Engineer: The target is the 13 kDa ribonucleoprotein-associated protein of Schizosaccharomyces pombe: MSVNPKAFPLADSGLTQQILDLVQQASHYKQLRKGANEATKTLNRGISEFIVMAADTEPIEILLHLPLLCEDKNVPYVFVPSKAALGRACGVSRPVISASITTNEASDLLPQIQAIKLAIEKLLI

The starting nanobody, numbered sequentially along its chain, is: QGQLVESGGGLVQPGGSLRLSCADAGSSFEKYPMAWYRQAPGKERELVARIVIPDYPRYADFVKGRFTISRDNAKSTLYLQMNSLKPEDTAMYYCARIVQTIEGRYYYWGQGTRVTVSA

Folding the sequences together gives this model.
């Protein structure tokens, strides 16, 4: 079963679980901004470590400025399959179509963030 | 899924130009990310350029500025314009269509076209 081809790159199920676990932890550390507008702001401010989007967003075109901005800013980006799952990872009871993991040099999450960024970067090439 | 057929390779002197083509007989050409990869003898296959949806190109550091990736959806053809060629560009060049699923990413490769850059 294929997903929307415009949702490039797509994390496989294993990487998806790692990303969602990190999103949940980032929410607790206040290193998470939810929504496409908030993601855009973090990219323009230079405080985004990477961007997560949901591949089942309809219409997906409402997200597609984010891959372009990420390429321009040299920030990793990735799609996960389910906006419902992303919403739960973000700690809300509604779907979330995009989120930004934000920079904090003092954060205990730094090793996990760097590992996920490397995995995402492999999907981008 | 259709067959990818590369063409346009050949022997060229340093500083020369080549235009590679990749004809895609498959349906839905414009819906999928497409890329050019290359492989020199004894080396791993490496990305040269890719174009995704929307058509935003990404280039490997070694080729940025010299090569241009493009596609013509009416002709279902992917192109790579290669200028200012260097001997280190000598390789087999492959066209790829990238199909993603929740179970993994799959590459559909063409047979490749050889580029040789030598004096």
């Amino acid at each position: 079963m294929s997903v929307n081809p415009k949702a490039f790159p797509l994390a496989d199920s294993g990487l998806t679980q790692q990303i969602l676990d990190l999103v949940q932890q980032a929410s607790h550390y206040k290193q998470l901004r939810k929504g496409a507008n908030e993601a855009t702001k973090t990219l323009n401010r230079g405080i985004s470590e990477f961007i997560v989007m949901a591949a089942d967003t309809e219409p997906i075109e409402i997200l597609l400025h984010l891959p372009l901005l990420c390429e321009d800013k040299n920030v990793p980006y990735v799609f996960v399959p389910s906006k419902a799952a992303l919403g739960r990872a973000c700690g809300v009871s509604r779907p979330v179509i995009s989120a930004s993991i934000t920079t904090n040099e003092a954060s205990d999450l730094l090793p996990q963030i760097q590992a996920i960024k490397l995995a995402i970067e492999k999907l981008l090439i | 899924q259709g067959q990818l057929v590369e063409s346009g390779g050949g022997l060229v002197q340093p500083g020369g130009s080549l235009r590679l083509s990749c004809a895609d007989a498959g349906s839905s050409f414009e819906k999928y990310p497409m890329a050019w990869y290359r492989q020199a003898p004894g080396k791993e296959r490496e990305l040269v350029a890719r174009i995704v949806i929307p058509d935003y190109p990404r280039y490997a550091d070694f080729v940025k500025g010299r090569f241009t990736i493009s596609r013509d959806n009416a002709k279902s053809t992917l192109y790579l314009q290669m200028n200012s060629l260097k001997p280190e560009d000598t390789a087999m060049y492959y066209c790829a269509r990238i199909v993603q699923t929740i179970e993994g990413r799959y590459y559909y490769w063409g047979q490749g076209t050889r580029v040789t850059v030598s004096a």

Analyst: All structures and binding effects here are computed estimates, presumably reasonable but not measured.

Engineer: The binder's P33 rests against target F8, I98 grazes it, and Y56 lies on target L68 and E71. How is binding affected by P33→I, Y56→H and I98→F?

Analyst: It isn't, really, in the prediction. I33 and F98 both meet target F8, while H56 keeps L68 but loses E71. Extra bulk around F8 brings no evident benefit in this combination, so the start remains the parent sequence.

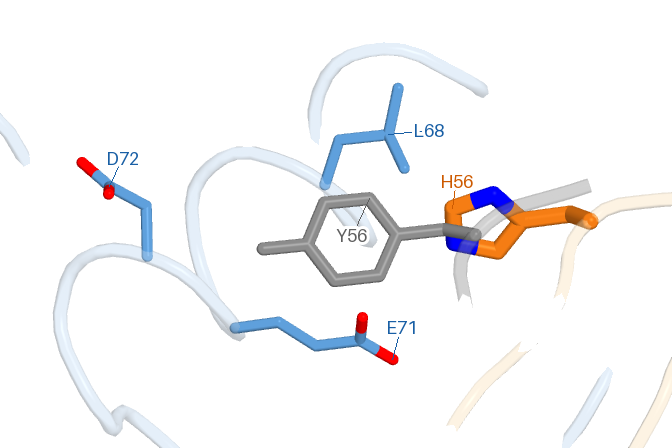
Y56→H beside target L68, E71 and D72, with the old side chain gray, the new one orange and target residues blue. Only one of the repeated predictions is pictured each time, with dashes for its possible hydrogen bonds; some don't hold up in repeat predictions, and the text doesn't count them.

Engineer: Is Y56→I alone, replacing that ring on target L68 and E71, worth pursuing?

Analyst: Not for binding, which is predicted to be unchanged. Isoleucine keeps both contacts and adds target P67, so a branched hydrocarbon can apparently stand in for tyrosine against this helix.

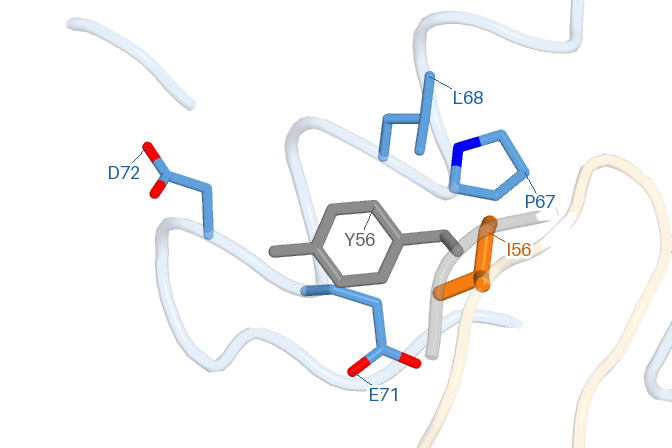
Y56→I with target P67, L68, E71 and D72.

Engineer: R58 in CDR2 only brushes target E71 and L124. Following R58→M, how does the binder compare with the parent sequence?

Analyst: It is expected to bind comparably. Methionine settles against target E71, and framework Y37 gains a hydrogen bond to the backbone of target I125. Losing a positive charge near E71 may offset those gains. The swap is left behind.

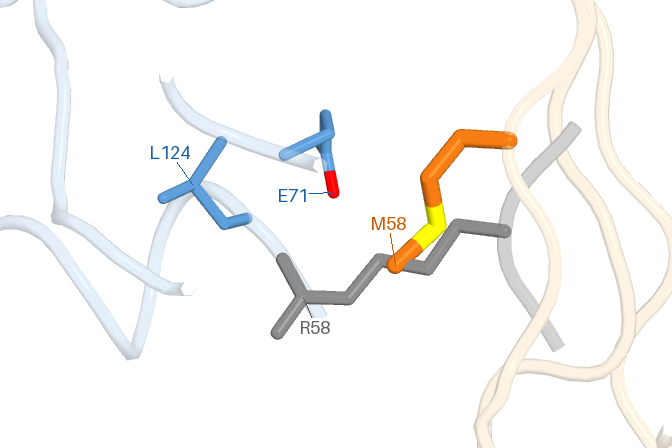
R58→M with target E71 and L124.

Engineer: In CDR3, Q100 hydrogen-bonds to the target backbone at A7 and L10 and touches F8, P9 and L10. Binder R105 contacts F8 and L123, bonding to the latter's backbone. Do Q100→Y and R105→F, plus Y56→N beside target L68 and E71, make a better or worse binder?

Analyst: A far worse one, by prediction. No reliable bound arrangement emerges, so the new contacts are unknown. Removing the side chains that bond to the target backbone is a plausible cause, but the three swaps cannot be separated.

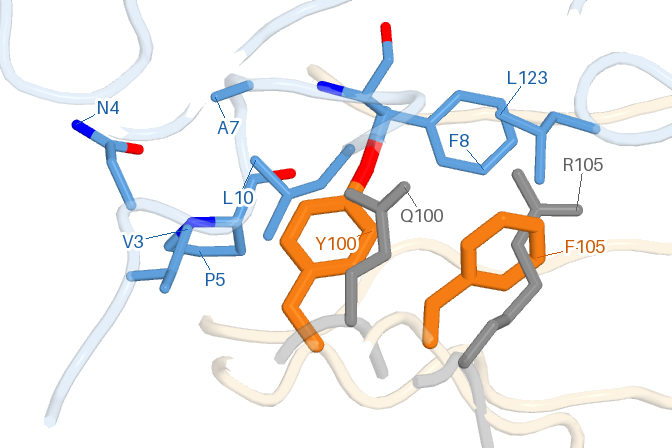
Q100→Y and R105→F with target residues including A7, F8, L10 and L123.

Engineer: K31 in CDR1 skims target P5 and K6. In what direction, if any, would K31→E move binding?

Analyst: Slightly upward, as modelled. Glutamate rests on target P5, while binder I53 trades target K6 for P67 and L68. A negative charge probably suits the neighborhood of K6 better than another lysine does. E31 joins the parent sequence.

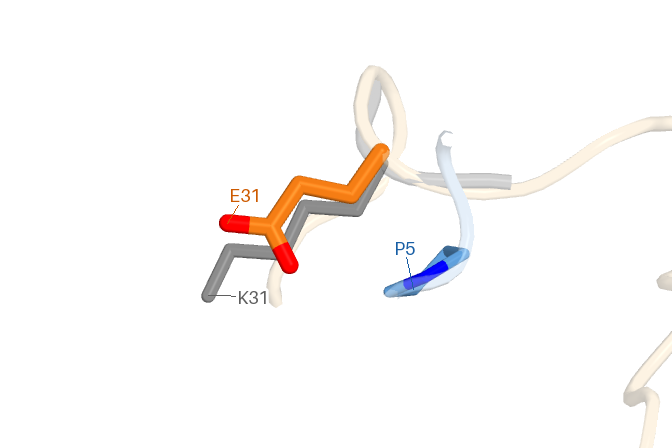
K31→E with target P5.

Engineer: Binder Y56 now touches target L68, E71 and D72, with a hydrogen bond to D72. How does Y56→W affect binding?

Analyst: Positively, according to the prediction. Tryptophan lies against target P67, L68 and Y77, and binder R50 regains a salt bridge with target E71. The broader ring likely covers this largely nonpolar patch more fully than tyrosine. W56 is carried forward.

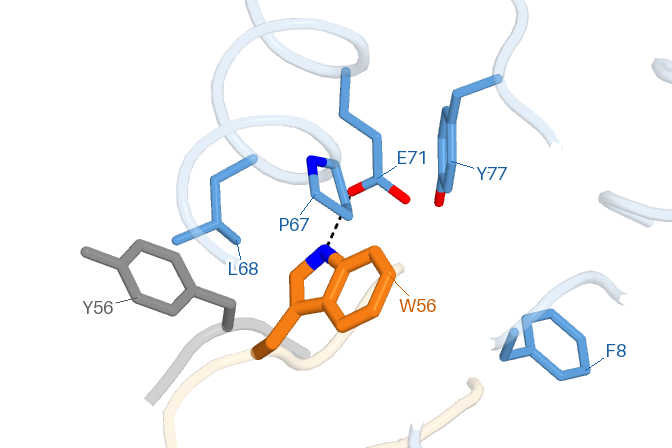
Y56→W, with the old binder overlaid on the new pose, near target F8, P67, L68, E71 and Y77.

Engineer: I53 in CDR2 is back against target K6. Is the I53→N variant worth pursuing?

Analyst: Not for predicted binding, which stays about level. Asparagine hardly reaches K6, but neighboring binder P54 picks up that contact, perhaps compensating. The parent sequence keeps I53.

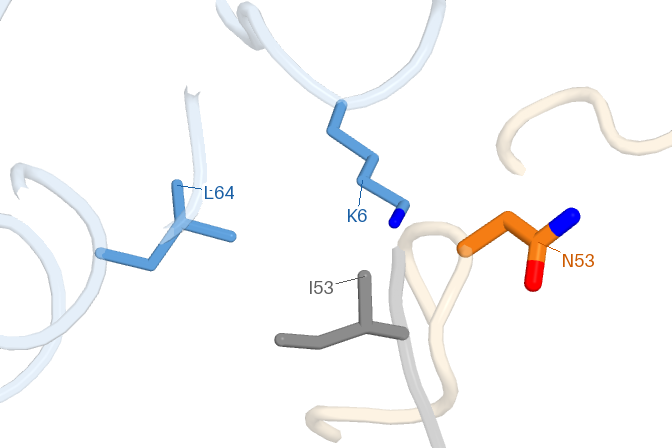
I53→N with target K6 and L64.

Engineer: Binder E31 grazes target P5, and W56 covers P67, L68 and Y77. Binder R58 forms a salt bridge with target E71 and bonds to the L124 backbone. After E31→K, W56→R and R58→K, how does binding compare?

Analyst: It is predicted to be weaker than for the parent sequence. R56 touches target L68 and pairs with E71, but gives up P67 and Y77. K58 has no lasting contact, suggesting that charge alone cannot replace arginine's reach and hydrogen bonding. Undoing the earlier gain at 31 may also contribute. None is kept.

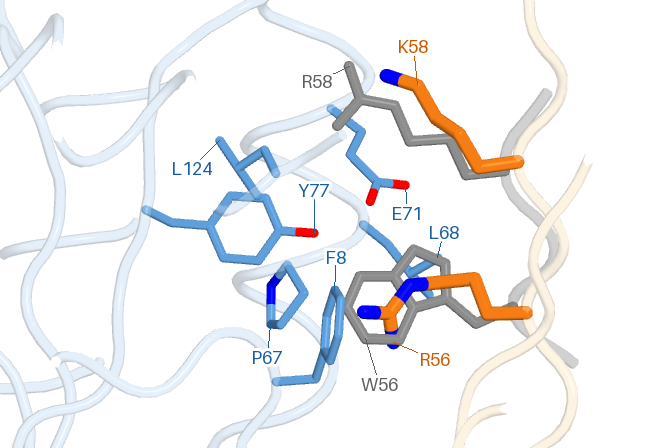
W56→R and R58→K with target F8, P67, L68, E71, Y77 and L124.

Engineer: Binder S28 has no stable target contact, I53 meets target K6, and T101 skims L10 and D12. Do S28→N, I53→T and T101→S make the binder better or worse?

Analyst: Neither; computed binding stays comparable. N28 remains unengaged, T53 still meets K6, and S101 is as marginal as before. These positions seem to tolerate small polar residues, and the parent sequence stands.

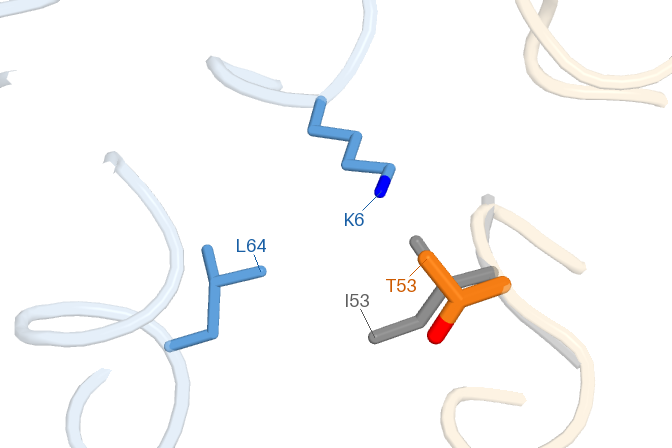
I53→T with target K6 and L64.

Engineer: Take I53→T and T101→S again, at those same contacts, with W56→R replacing the ring on target P67, L68 and Y77. Which way does binding move?

Analyst: It stays put in the prediction, so nothing is adopted. This time R56 touches target P67 and hydrogen-bonds to the backbone of K6 and F8. Those bonds may make up for the missing ring, so arginine's effect here seems to depend on its surroundings.

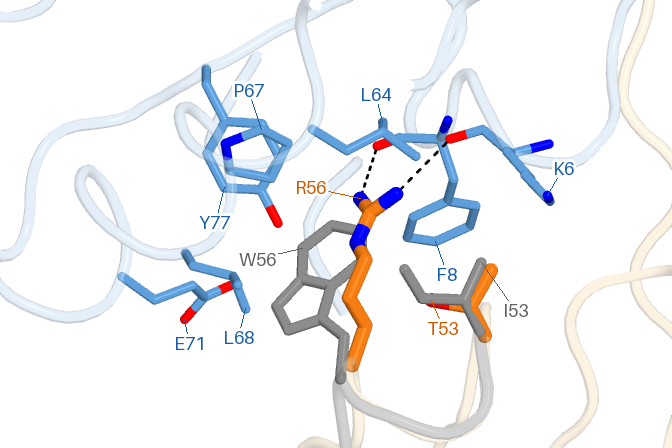
W56→R and I53→T with target residues including K6, F8, P67, L68 and Y77.

Engineer: Y107 in CDR3 has only a glancing contact with target I125. What does Y107→V do to binding?

Analyst: It lowers predicted binding sharply. Valine makes no persistent contact, and binder Y32, L47 and V52 lose their hold on target P5, I125 and K6, respectively. The small direct contact does not explain so large a drop. Valine's branching might disturb the loop's shape.

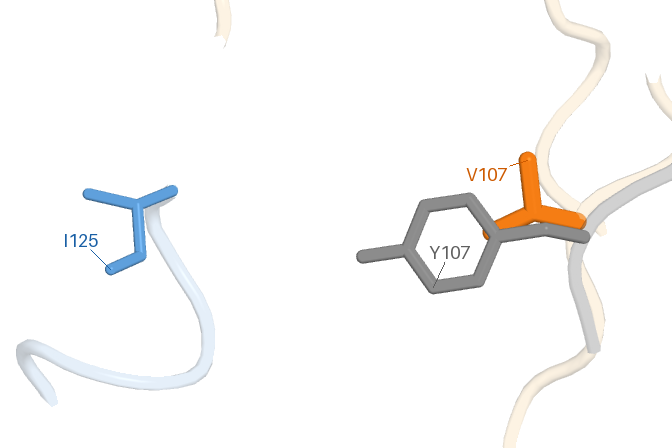
Y107→V with target I125.

Engineer: Binder W56 still covers target P67, L68 and Y77, R58 holds E71 and the L124 backbone, and Q100 bonds to A7 and L10. Is a variant with W56→Y, R58→W and Q100→L worth pursuing?

Analyst: No, it is expected to bind far worse. Y56 keeps target P67 and L68 and bonds to Y77, while W58 bonds to E71 without a salt bridge. L100 touches target P5, F8 and L10, but its side chain cannot form hydrogen bonds. Binder I102 also loses its backbone bond to target S13. The lost polar pairings probably matter, though no single swap can be blamed.

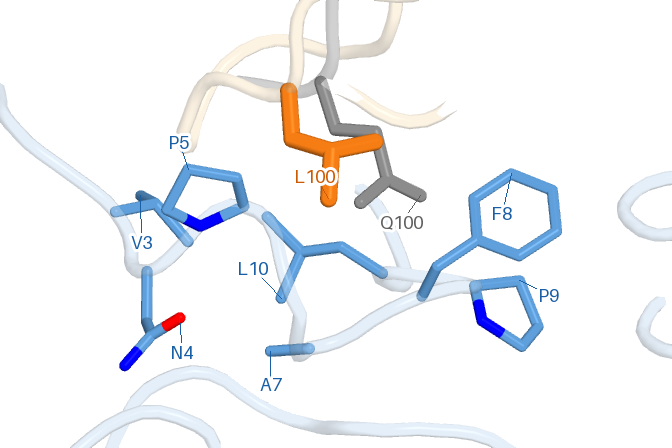
Q100→L with target residues including P5, A7, F8, P9 and L10.

Engineer: Q100→Y alone replaces the amide bonded to target A7 and L10. How does that compare with the parent sequence?

Analyst: Modelled binding is far worse. Tyrosine retains contact with target F8, P9 and L10, but bonds to the L123 backbone instead. The binder shifts, and its R50 leaves target F8. Glutamine's amide can donate and accept hydrogen bonds through separate atoms, and it likely fits this backbone in a way neither tyrosine nor leucine can. Q100 stays.

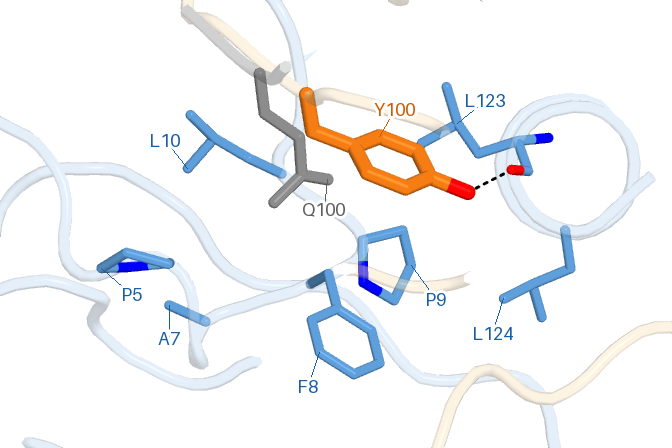
Q100→Y with target residues including A7, F8, P9, L10 and L123.

Engineer: Binder I53 touches target K6, P57 has no consistent contact, and Y107 grazes target I125. Could you assess whether I53→T, P57→I and Y107→D give a better or worse binder?

Analyst: A better binder, as predicted, and all three swaps are kept. T53 stays on K6, while I57 and D107 make no regular target contact. Binder W56 gains a hydrogen bond to target Y77, and R105 gains one to the I125 backbone, although some packing on target F8 and L123 is lost. The benefit may come indirectly from loop positioning, with no single swap isolated. Despite the valine result, tyrosine at 107 is dispensable in this combination.

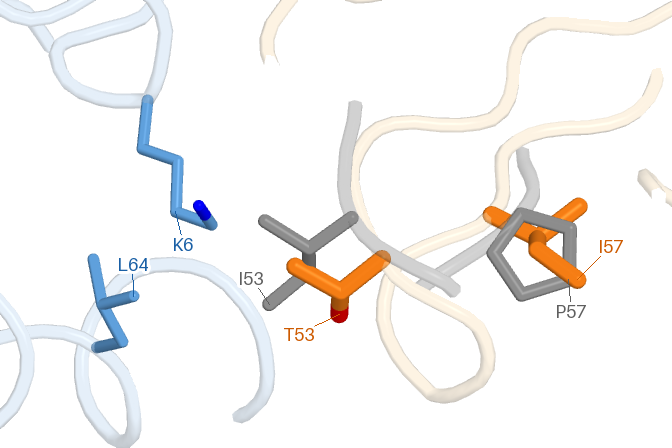
I53→T and P57→I with target K6 and L64.

Engineer: Which design comes out best overall?

Analyst: The one carrying K31→E, I53→T, Y56→W, P57→I and Y107→D, which is predicted to bind far better than the start, with a confidently modelled interface: QGQLVESGGGLVQPGGSLRLSCADAGSSFEEYPMAWYRQAPGKERELVARIVTPDWIRYADFVKGRFTISRDNAKSTLYLQMNSLKPEDTAMYYCARIVQTIEGRYDYWGQGTRVTVSA

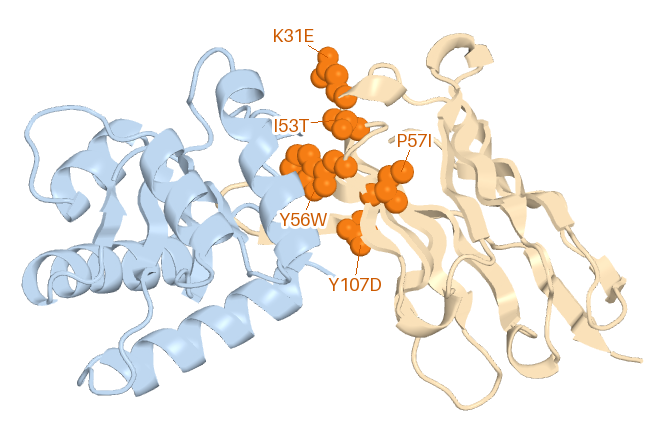
The whole final complex, with the target pale blue, the binder pale orange and side chains that differ from the start as orange spheres.

Engineer: What does this target want from a binder?

Analyst: The predictions favor hydrogen bonds to its backbone near both ends of the chain. Glutamine at binder position 100 pairs with target A7 and L10, the backbone of I102 with S13, and arginine at 105 with L123 and I125. They also favor tryptophan at 56 over target P67, L68 and Y77, arginines at 50 and 58 beside target E71, and, slightly, glutamate at 31. Binder P33, R50 and I98 supply packing around target F8, while position 53 accepts several side chains.

They argue against replacing Q100 with an aromatic or greasy residue, and against valine at 107. Replacing R58 once it pairs with E71 also looks risky, though that evidence comes from combined swaps. Loop positions with little direct contact deserve care too, since changing them can move predicted binding substantially.